The binder covers a patch of nitrilotriacetate monooxygenase component B, from Actinomycetes, made up of a short helix, a neighbouring strand and the loops around them. It is a 94-residue minibinder that lays a four-stranded sheet across this surface. All structures and outcomes here come from computation, and none has been confirmed by experiment.

Target sequence: MSAPLNTPPELSPEDALVDRVKEVHRFYPTGVTIVTSEVDGEPFGLAVNAFSSLSLAPPMVLVCLAATATSYPKFFLRDHMAINILAFDQDYVAARLGTSDPRKFDSVEWHLGEHGAPLLAGAAATLELWVETRIPAYTHTIFVGRVVNAERHDRPPLVYMNRQFFDSTPLLEQSGAGN

Starting binder: SEEKILKRAEEEAKKAGVKDWDFIVVSFNLKEKKVSIQVVSDGKATYIEKIFSSAEDMLKFFGITLKELKGFPGLKQVGKNKTQYFFLFEKKKQ

Modelled complex:
Amino acid sequence: MSAPLNTPPELSPEDALVDRVKEVHRFYPTGVTIVTSEVDGEPFGLAVNAFSSLSLAPPMVLVCLAATATSYPKFFLRDHMAINILAFDQDYVAARLGTSDPRKFDSVEWHLGEHGAPLLAGAAATLELWVETRIPAYTHTIFVGRVVNAERHDRPPLVYMNRQFFDSTPLLEQSGAGN
Amino acid sequence: SEEKILKRAEEEAKKAGVKDWDFIVVSFNLKEKKVSIQVVSDGKATYIEKIFSSAEDMLKFFGITLKELKGFPGLKQVGKNKTQYFFLFEKKKQ
Repeated sequence: MSAPLNTPPELSPEDALVDRVKEVHRFYPTGVTIVTSEVDGEPFGLAVNAFSSLSLAPPMVLVCLAATATSYPKFFLRDHMAINILAFDQDYVAARLGTSDPRKFDSVEWHLGEHGAPLLAGAAATLELWVETRIPAYTHTIFVGRVVNAERHDRPPLVYMNRQFFDSTPLLEQSGAGN
Repeated sequence: SEEKILKRAEEEAKKAGVKDWDFIVVSFNLKEKKVSIQVVSDGKATYIEKIFSSAEDMLKFFGITLKELKGFPGLKQVGKNKTQYFFLFEKKKQ
């Protein structure tokens, strides 16, 4: 028999629903992406999980950026940006660039891509894009961009699920074993 | 000046219960006749959306003209389809 709940302060019905929604999201595995751009050679960016392919003809993607991110206002100044899909050994990059530290890029190696967006060294894959549409939505803005460059490197991607990072290498090795 | 945009955005923020803010993004969508105001205060974002019967009514609500909207020195971005205009206001700390 489970004990009755006798906890101090109860959540409102809306707050309880938000907690259940968070639990659902924790079981949706994602890649780990860092969105980057630059102003006058100074990189800025943030870690995001809300990345999606939108179309292939033409090649379009979207990313949802939180209004509370320190770099958020800067993404309204630049139409170019990069999506950096982190590799299996880059959980430290996600941790570093997930902070609001203004010097966070000092310890992360990067270079400018062909279209002027910062690309993170060692990433599993990168996209450079031009933003065509911004859709403000509650706490976020959806940035919709046309892909102008895409590279996939031979490095297993980093996976995020249940608030933990996972190395996808074993999954890729297993992908041929059951077939 | 773009201060007219800020003044109206601050009034709308007050109506939504937000009296202090760190930054405000105001987005005009001429095609959808819609204004979105995102107010960020102390790590929390408040979203205000207003839809108008015409782009003219939308601009009149802010006390500006289309020519002014397109010419403000504080204009941060014009969307590629030229229907979206973004303004960023950051509050200077003491």

The first mutant changes binder Ala45 to Val and Leu88 to Ile. Ala45, on the third strand, grazes target Ala67, Thr68 and Thr139, while Leu88, on the fourth, rests on target Pro73. Were the binder to take on both, the predicted result would be an improvement in binding. Val45 packs against Ala67 and Thr139, Ile88 adds target Phe76, and binder Val25 now meets target Tyr72. Both new side chains are β-branched, which suits strands and may tighten the fit, though their effects cannot be separated. The pair is carried forward.

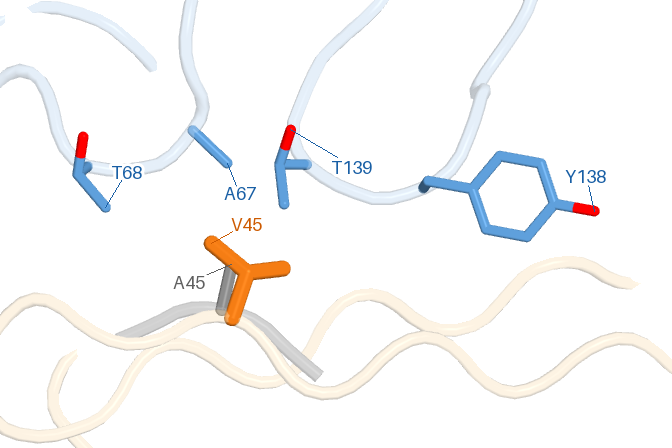
Ala45 to Val beside target Ala67, Thr68, Tyr138 and Thr139, with the old side chain gray, the new one orange and target residues blue. Each close-up shows one of several predicted models, with close polar atoms joined by dashes; the description keeps to bonds found in a majority of the models.

Binder Lys80 to Arg alters a loop residue with no steady target contact. With this substitution in place, the binder is predicted to match the running best. Arg80 lies against target Trp130 and Glu132, while Val25 loses Tyr72. The new contacts bring no net gain, so Lys80 stays.

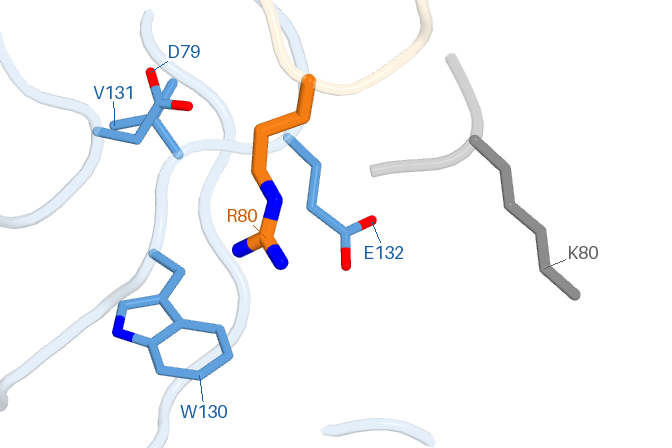
Lys80 to Arg near target Asp79, Trp130, Val131 and Glu132, with the old binder laid onto the new pose.

Binder Lys44 to Pro falls on the third strand, where the lysine just brushes target Thr68. If it is introduced, the computed verdict for binding is impairment. Pro44 holds no steady contact, and Val25 again loses Tyr72. Proline lacks a backbone NH and may distort the strand that carries Val45 and Tyr47 to the target.

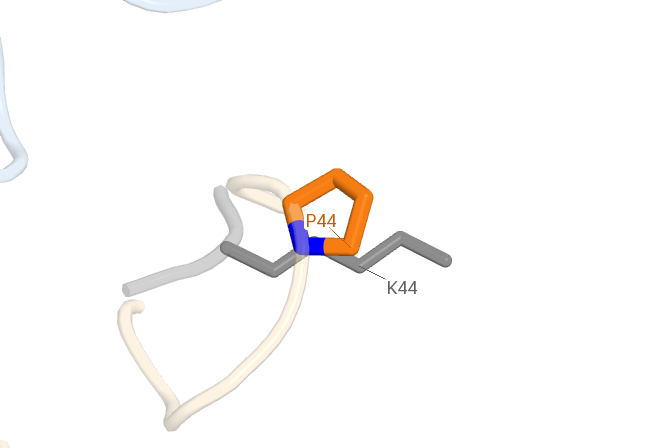
Lys44 to Pro, with no target residue close enough to draw.

Binder Thr83 to Asn changes a loop residue that has no lasting hold on the target. When introduced, it has essentially no effect on predicted binding. Asn83 finds no partner either, as might be expected of a polar swap outside the contact surface.

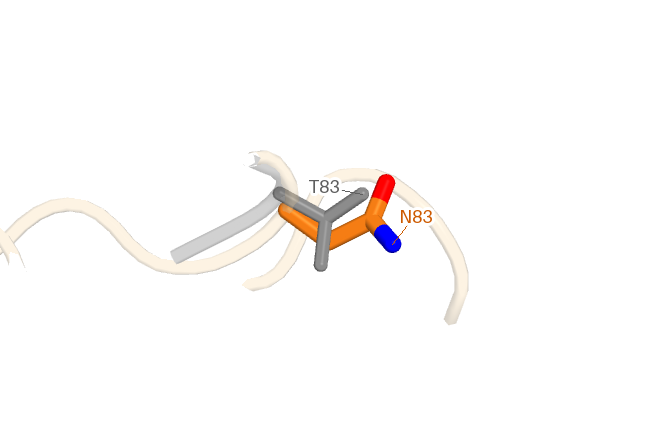
Thr83 to Asn, with no target residue near enough to show.

Binder Leu75 to Val shortens a loop side chain that packs against target Phe76 and Leu77. I'd call it neutral for predicted binding. Valine keeps both contacts, so the smaller hydrophobe seems to suffice, and Leu75 is retained.

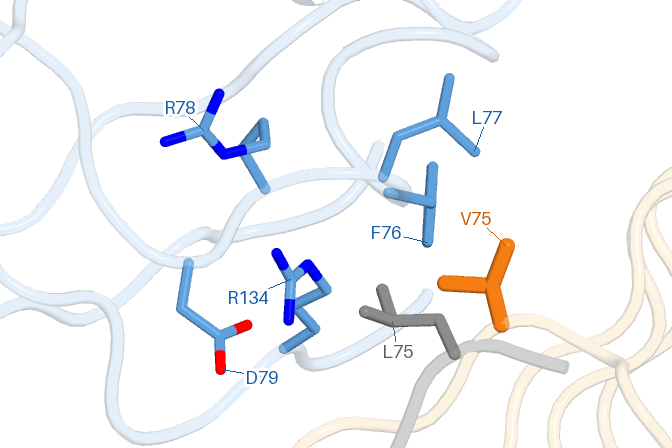
Leu75 to Val beside target Phe76, Leu77, Arg78, Asp79 and Arg134.

The next mutant combines binder Val78 to Ser with Lys80 to Arg. Val78 makes a backbone hydrogen bond to target Asp79, while Lys80 has no regular partner. This variant is expected to bind about as well as the running best. Ser78 hydrogen-bonds to target Arg134, and Arg80 forms a salt bridge with target Glu132 but sits close to target Arg146. Repulsion there, or exposure to water, may offset the new bonds. Neither substitution is kept.

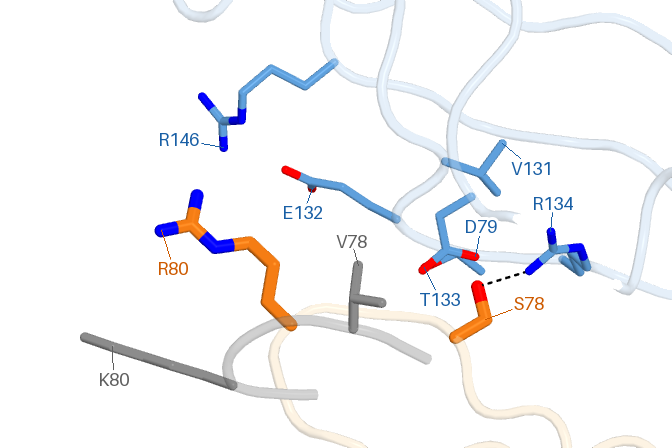
Val78 to Ser and Lys80 to Arg near target Asp79, Glu132, Arg134 and Arg146, with the old binder laid onto the new pose.

Binder Phe23 to Glu, on the first strand, comes with Glu90 to Gln, on the fourth. Both original residues lean on target Pro73. Were the binder to adopt them, the modelled result would be no real change in binding. Both replacements still touch Pro73, although Val25 loses Tyr72. That contact apparently does not require an aromatic ring at 23, but opposing effects could be hidden within the pair.

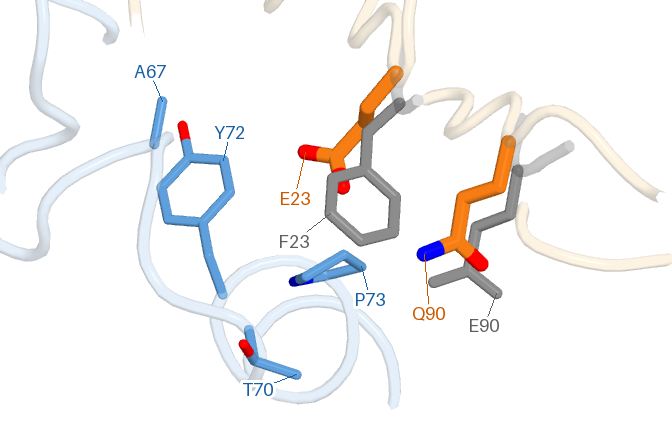
Phe23 to Glu and Glu90 to Gln near target Ala67, Thr70, Tyr72 and Pro73.

Binder Val40 to Phe enlarges a second-strand residue that sits against target Ala67. With it in place, the binder is predicted to underperform the running best by a wide margin. Phe40 contacts target Thr68 instead of Ala67, which suggests that the ring is too bulky for the space valine fills.

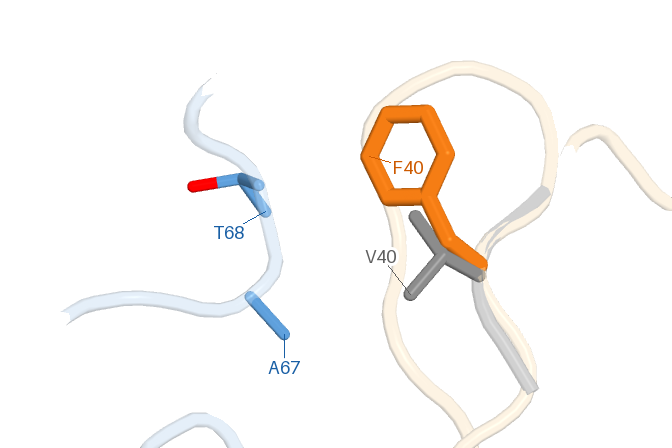
Val40 to Phe beside target Ala67 and Thr68.

Binder Val78 to Leu returns to the loop residue whose backbone bonds to target Asp79. If it is introduced, the computed verdict is no appreciable change. Leu78 only skims target Asp79 and Arg134, and the hydrogen bond is gone, so that bond probably contributes little here.

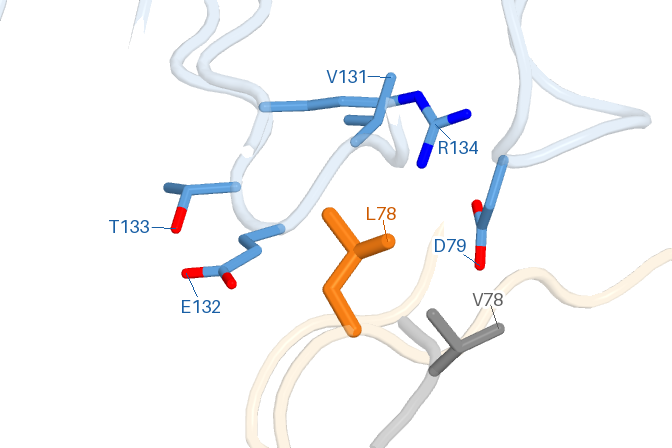
Val78 to Leu near target Asp79, Glu132 and Arg134, with the old binder laid onto the new pose.

Binder Phe23 to Gln replaces the ring resting on target Pro73 with an amide. When introduced, it improves predicted binding. Gln23 keeps Pro73 and adds a hydrogen bond to the backbone of target Ala67, even as Val25 slips away from Tyr72. That bond is the likely gain: glutamine can donate to a backbone carbonyl, which phenylalanine and the charged glutamate tried earlier cannot. Gln23 joins the running best.

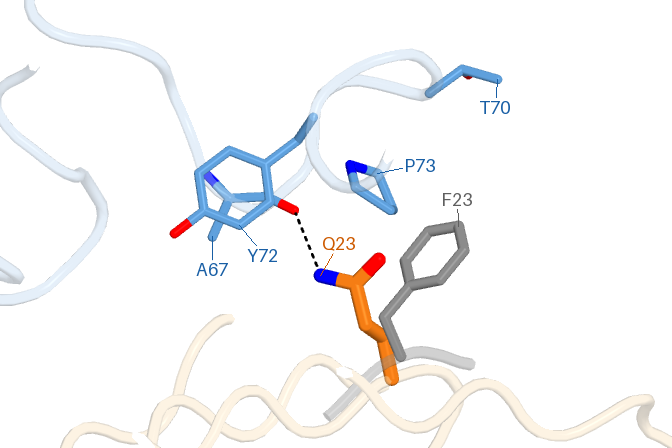
Phe23 to Gln near target Ala67, Thr70, Tyr72 and Pro73.

Binder Gln23 to Met is paired with Gln38 to Arg. Gln23 bonds to target Ala67 and touches Pro73, while Gln38, on the second strand, hydrogen-bonds to target Tyr72 and the backbone of Tyr138 and His140. I'd call this pair a loser for predicted binding. Met23 packs on Ala67, Tyr72 and Pro73 without the hydrogen bond. Arg38 bonds to His140 and target Thr141 but gives up the bonds to Tyr72 and Tyr138. Binder Ser36 and Tyr47 also lose their packing on target Pro136, and binder Gln84 its bond to target Arg134. The longer arginine may push the sheet out of place, though either substitution could be responsible.

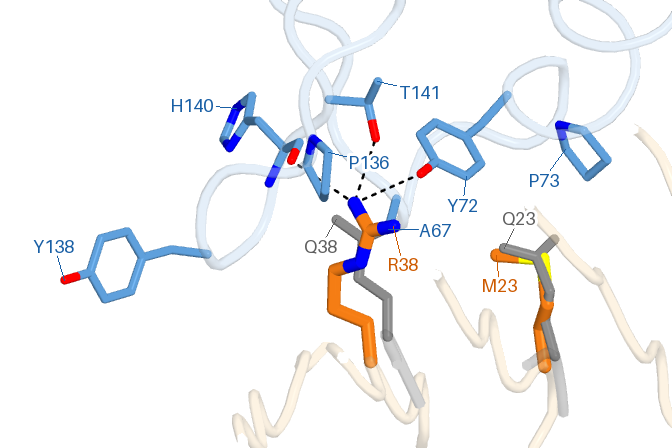
Gln38 to Arg and Gln23 to Met among target Ala67, Tyr72, Pro73, Pro136, Tyr138, His140 and Thr141.

Binder Ile88 to Glu and Glu90 to Lys both face the target's helix, where Ile88 covers Pro73 and Phe76 and Glu90 touches Pro73. This variant is predicted to bind far less avidly than the running best. It yields no reliable pose, so its contacts cannot be read. Forcing a carboxylate against a nonpolar patch is a plausible cause, but the charge reversal at 90 may also contribute.

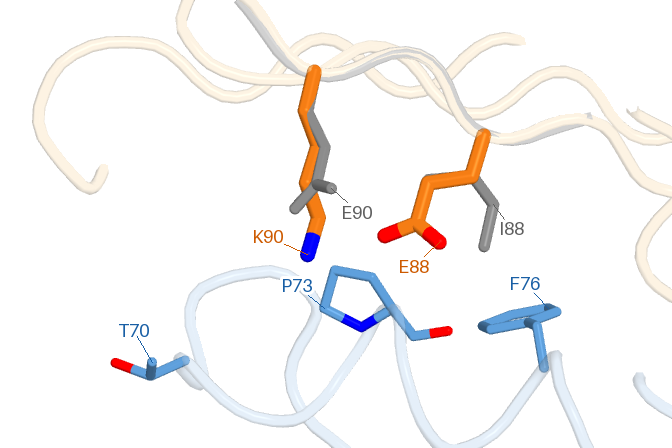
Ile88 to Glu and Glu90 to Lys near target Thr70, Pro73 and Phe76, with the variant laid onto the earlier design's pose.

Binder Val25 to Leu, on the first strand, comes with Val78 to Ser. At this stage Val25 only grazes target Tyr72, and Val78 is in marginal contact with target Asp79. Were the binder to take on both, the predicted result would be better binding. Leu25 reaches target Tyr72, Phe76 and Pro136, Ile88 shifts from Phe76 to Tyr72, and Ser78 has no steady contact. Leucine plausibly fills a hydrophobic gap between helix and strand, although it is not tested alone. Both substitutions are kept.

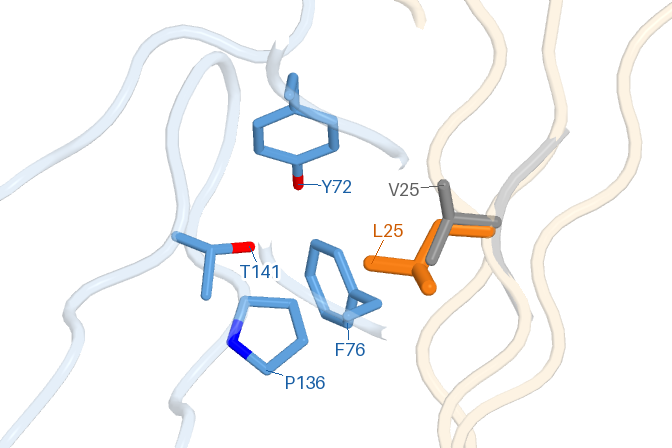
Val25 to Leu among target Tyr72, Phe76, Pro136 and Thr141.

Binder Glu32 to Gln removes a charge from a loop that makes no consistent target contact. With it in place, the binder is computed to match the running best. Gln32 also stays clear of the target, and although contacts shift elsewhere, this charge seems to matter little. Glu32 remains.

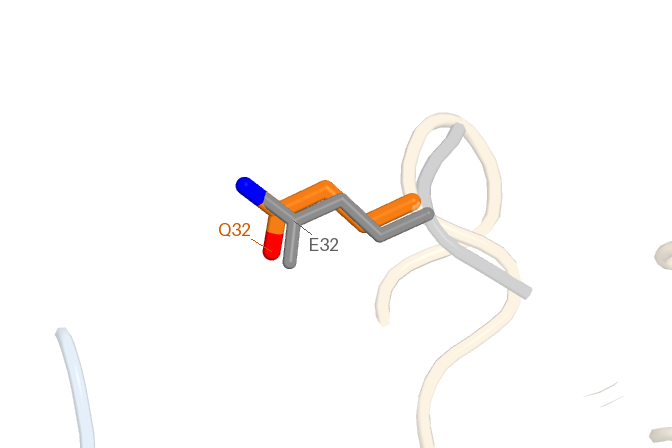
Glu32 to Gln, with no target residue within drawing range.

Binder Lys76 to Phe and Gly79 to Glu share a loop, where Lys76 has no stable contact and Gly79 just brushes target Glu132. If both are introduced, the predicted verdict is improvement. The binder's new Phe76 packs against target Phe76, Leu77, Arg78 and Arg134, and the Glu79 backbone bonds to target Asp79. Binder Lys80 now meets Glu132, binder Asn81 bonds to target Thr133, and Ile88 returns to target Phe76. The ring may anchor the loop, and replacing glycine may stiffen it, so the credit belongs to the pair. Both are carried forward.

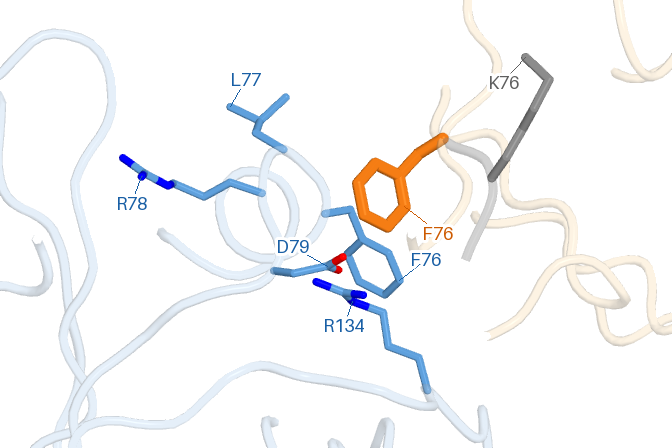
Lys76 to Phe beside target Phe76, Leu77, Arg78, Asp79 and Arg134, with the old binder laid onto the new pose.

This last mutant is the best design overall, with a confidently modelled interface and predicted binding far better than the start. It carries Gln23, Leu25, Val45, Phe76, Ser78, Glu79 and Ile88.

Final binder: SEEKILKRAEEEAKKAGVKDWDQILVSFNLKEKKVSIQVVSDGKVTYIEKIFSSAEDMLKFFGITLKELKGFPGLFQSEKNKTQYFFIFEKKKQ

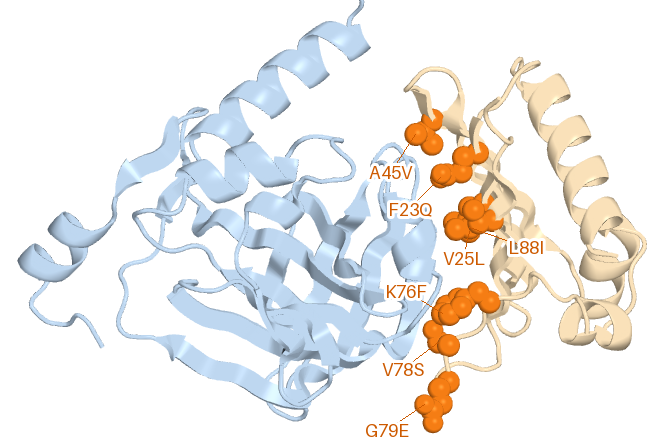
The final complex, with the target pale blue, the binder pale orange and side chains that differ from the start as orange spheres.

Against this target, the predictions favor a hydrophobic centre in which binder Leu25, Phe86 and Ile88 cover target Pro73, Phe76 and Pro136, extended by an aromatic ring at binder position 76. Around it they favor neutral amides that bond to the target's backbone: Gln23 to Ala67, Gln38 to Tyr138 and His140, and Gln84 to Arg134. Binder Tyr47 lies along target Pro136 to Tyr138 in both the starting and final designs, though neither it, Gln84 nor Phe86 is varied. Compact valines suit binder positions 40 and 45, against target Ala67 and Thr139.

The predictions disfavor a bulky ring at binder position 40, proline at 44, Met23 together with Arg38, and Glu88 together with Lys90. The substitutions tried at binder positions 32, 75, 78, 80 and 83 make little computed difference by themselves, even when they add contacts.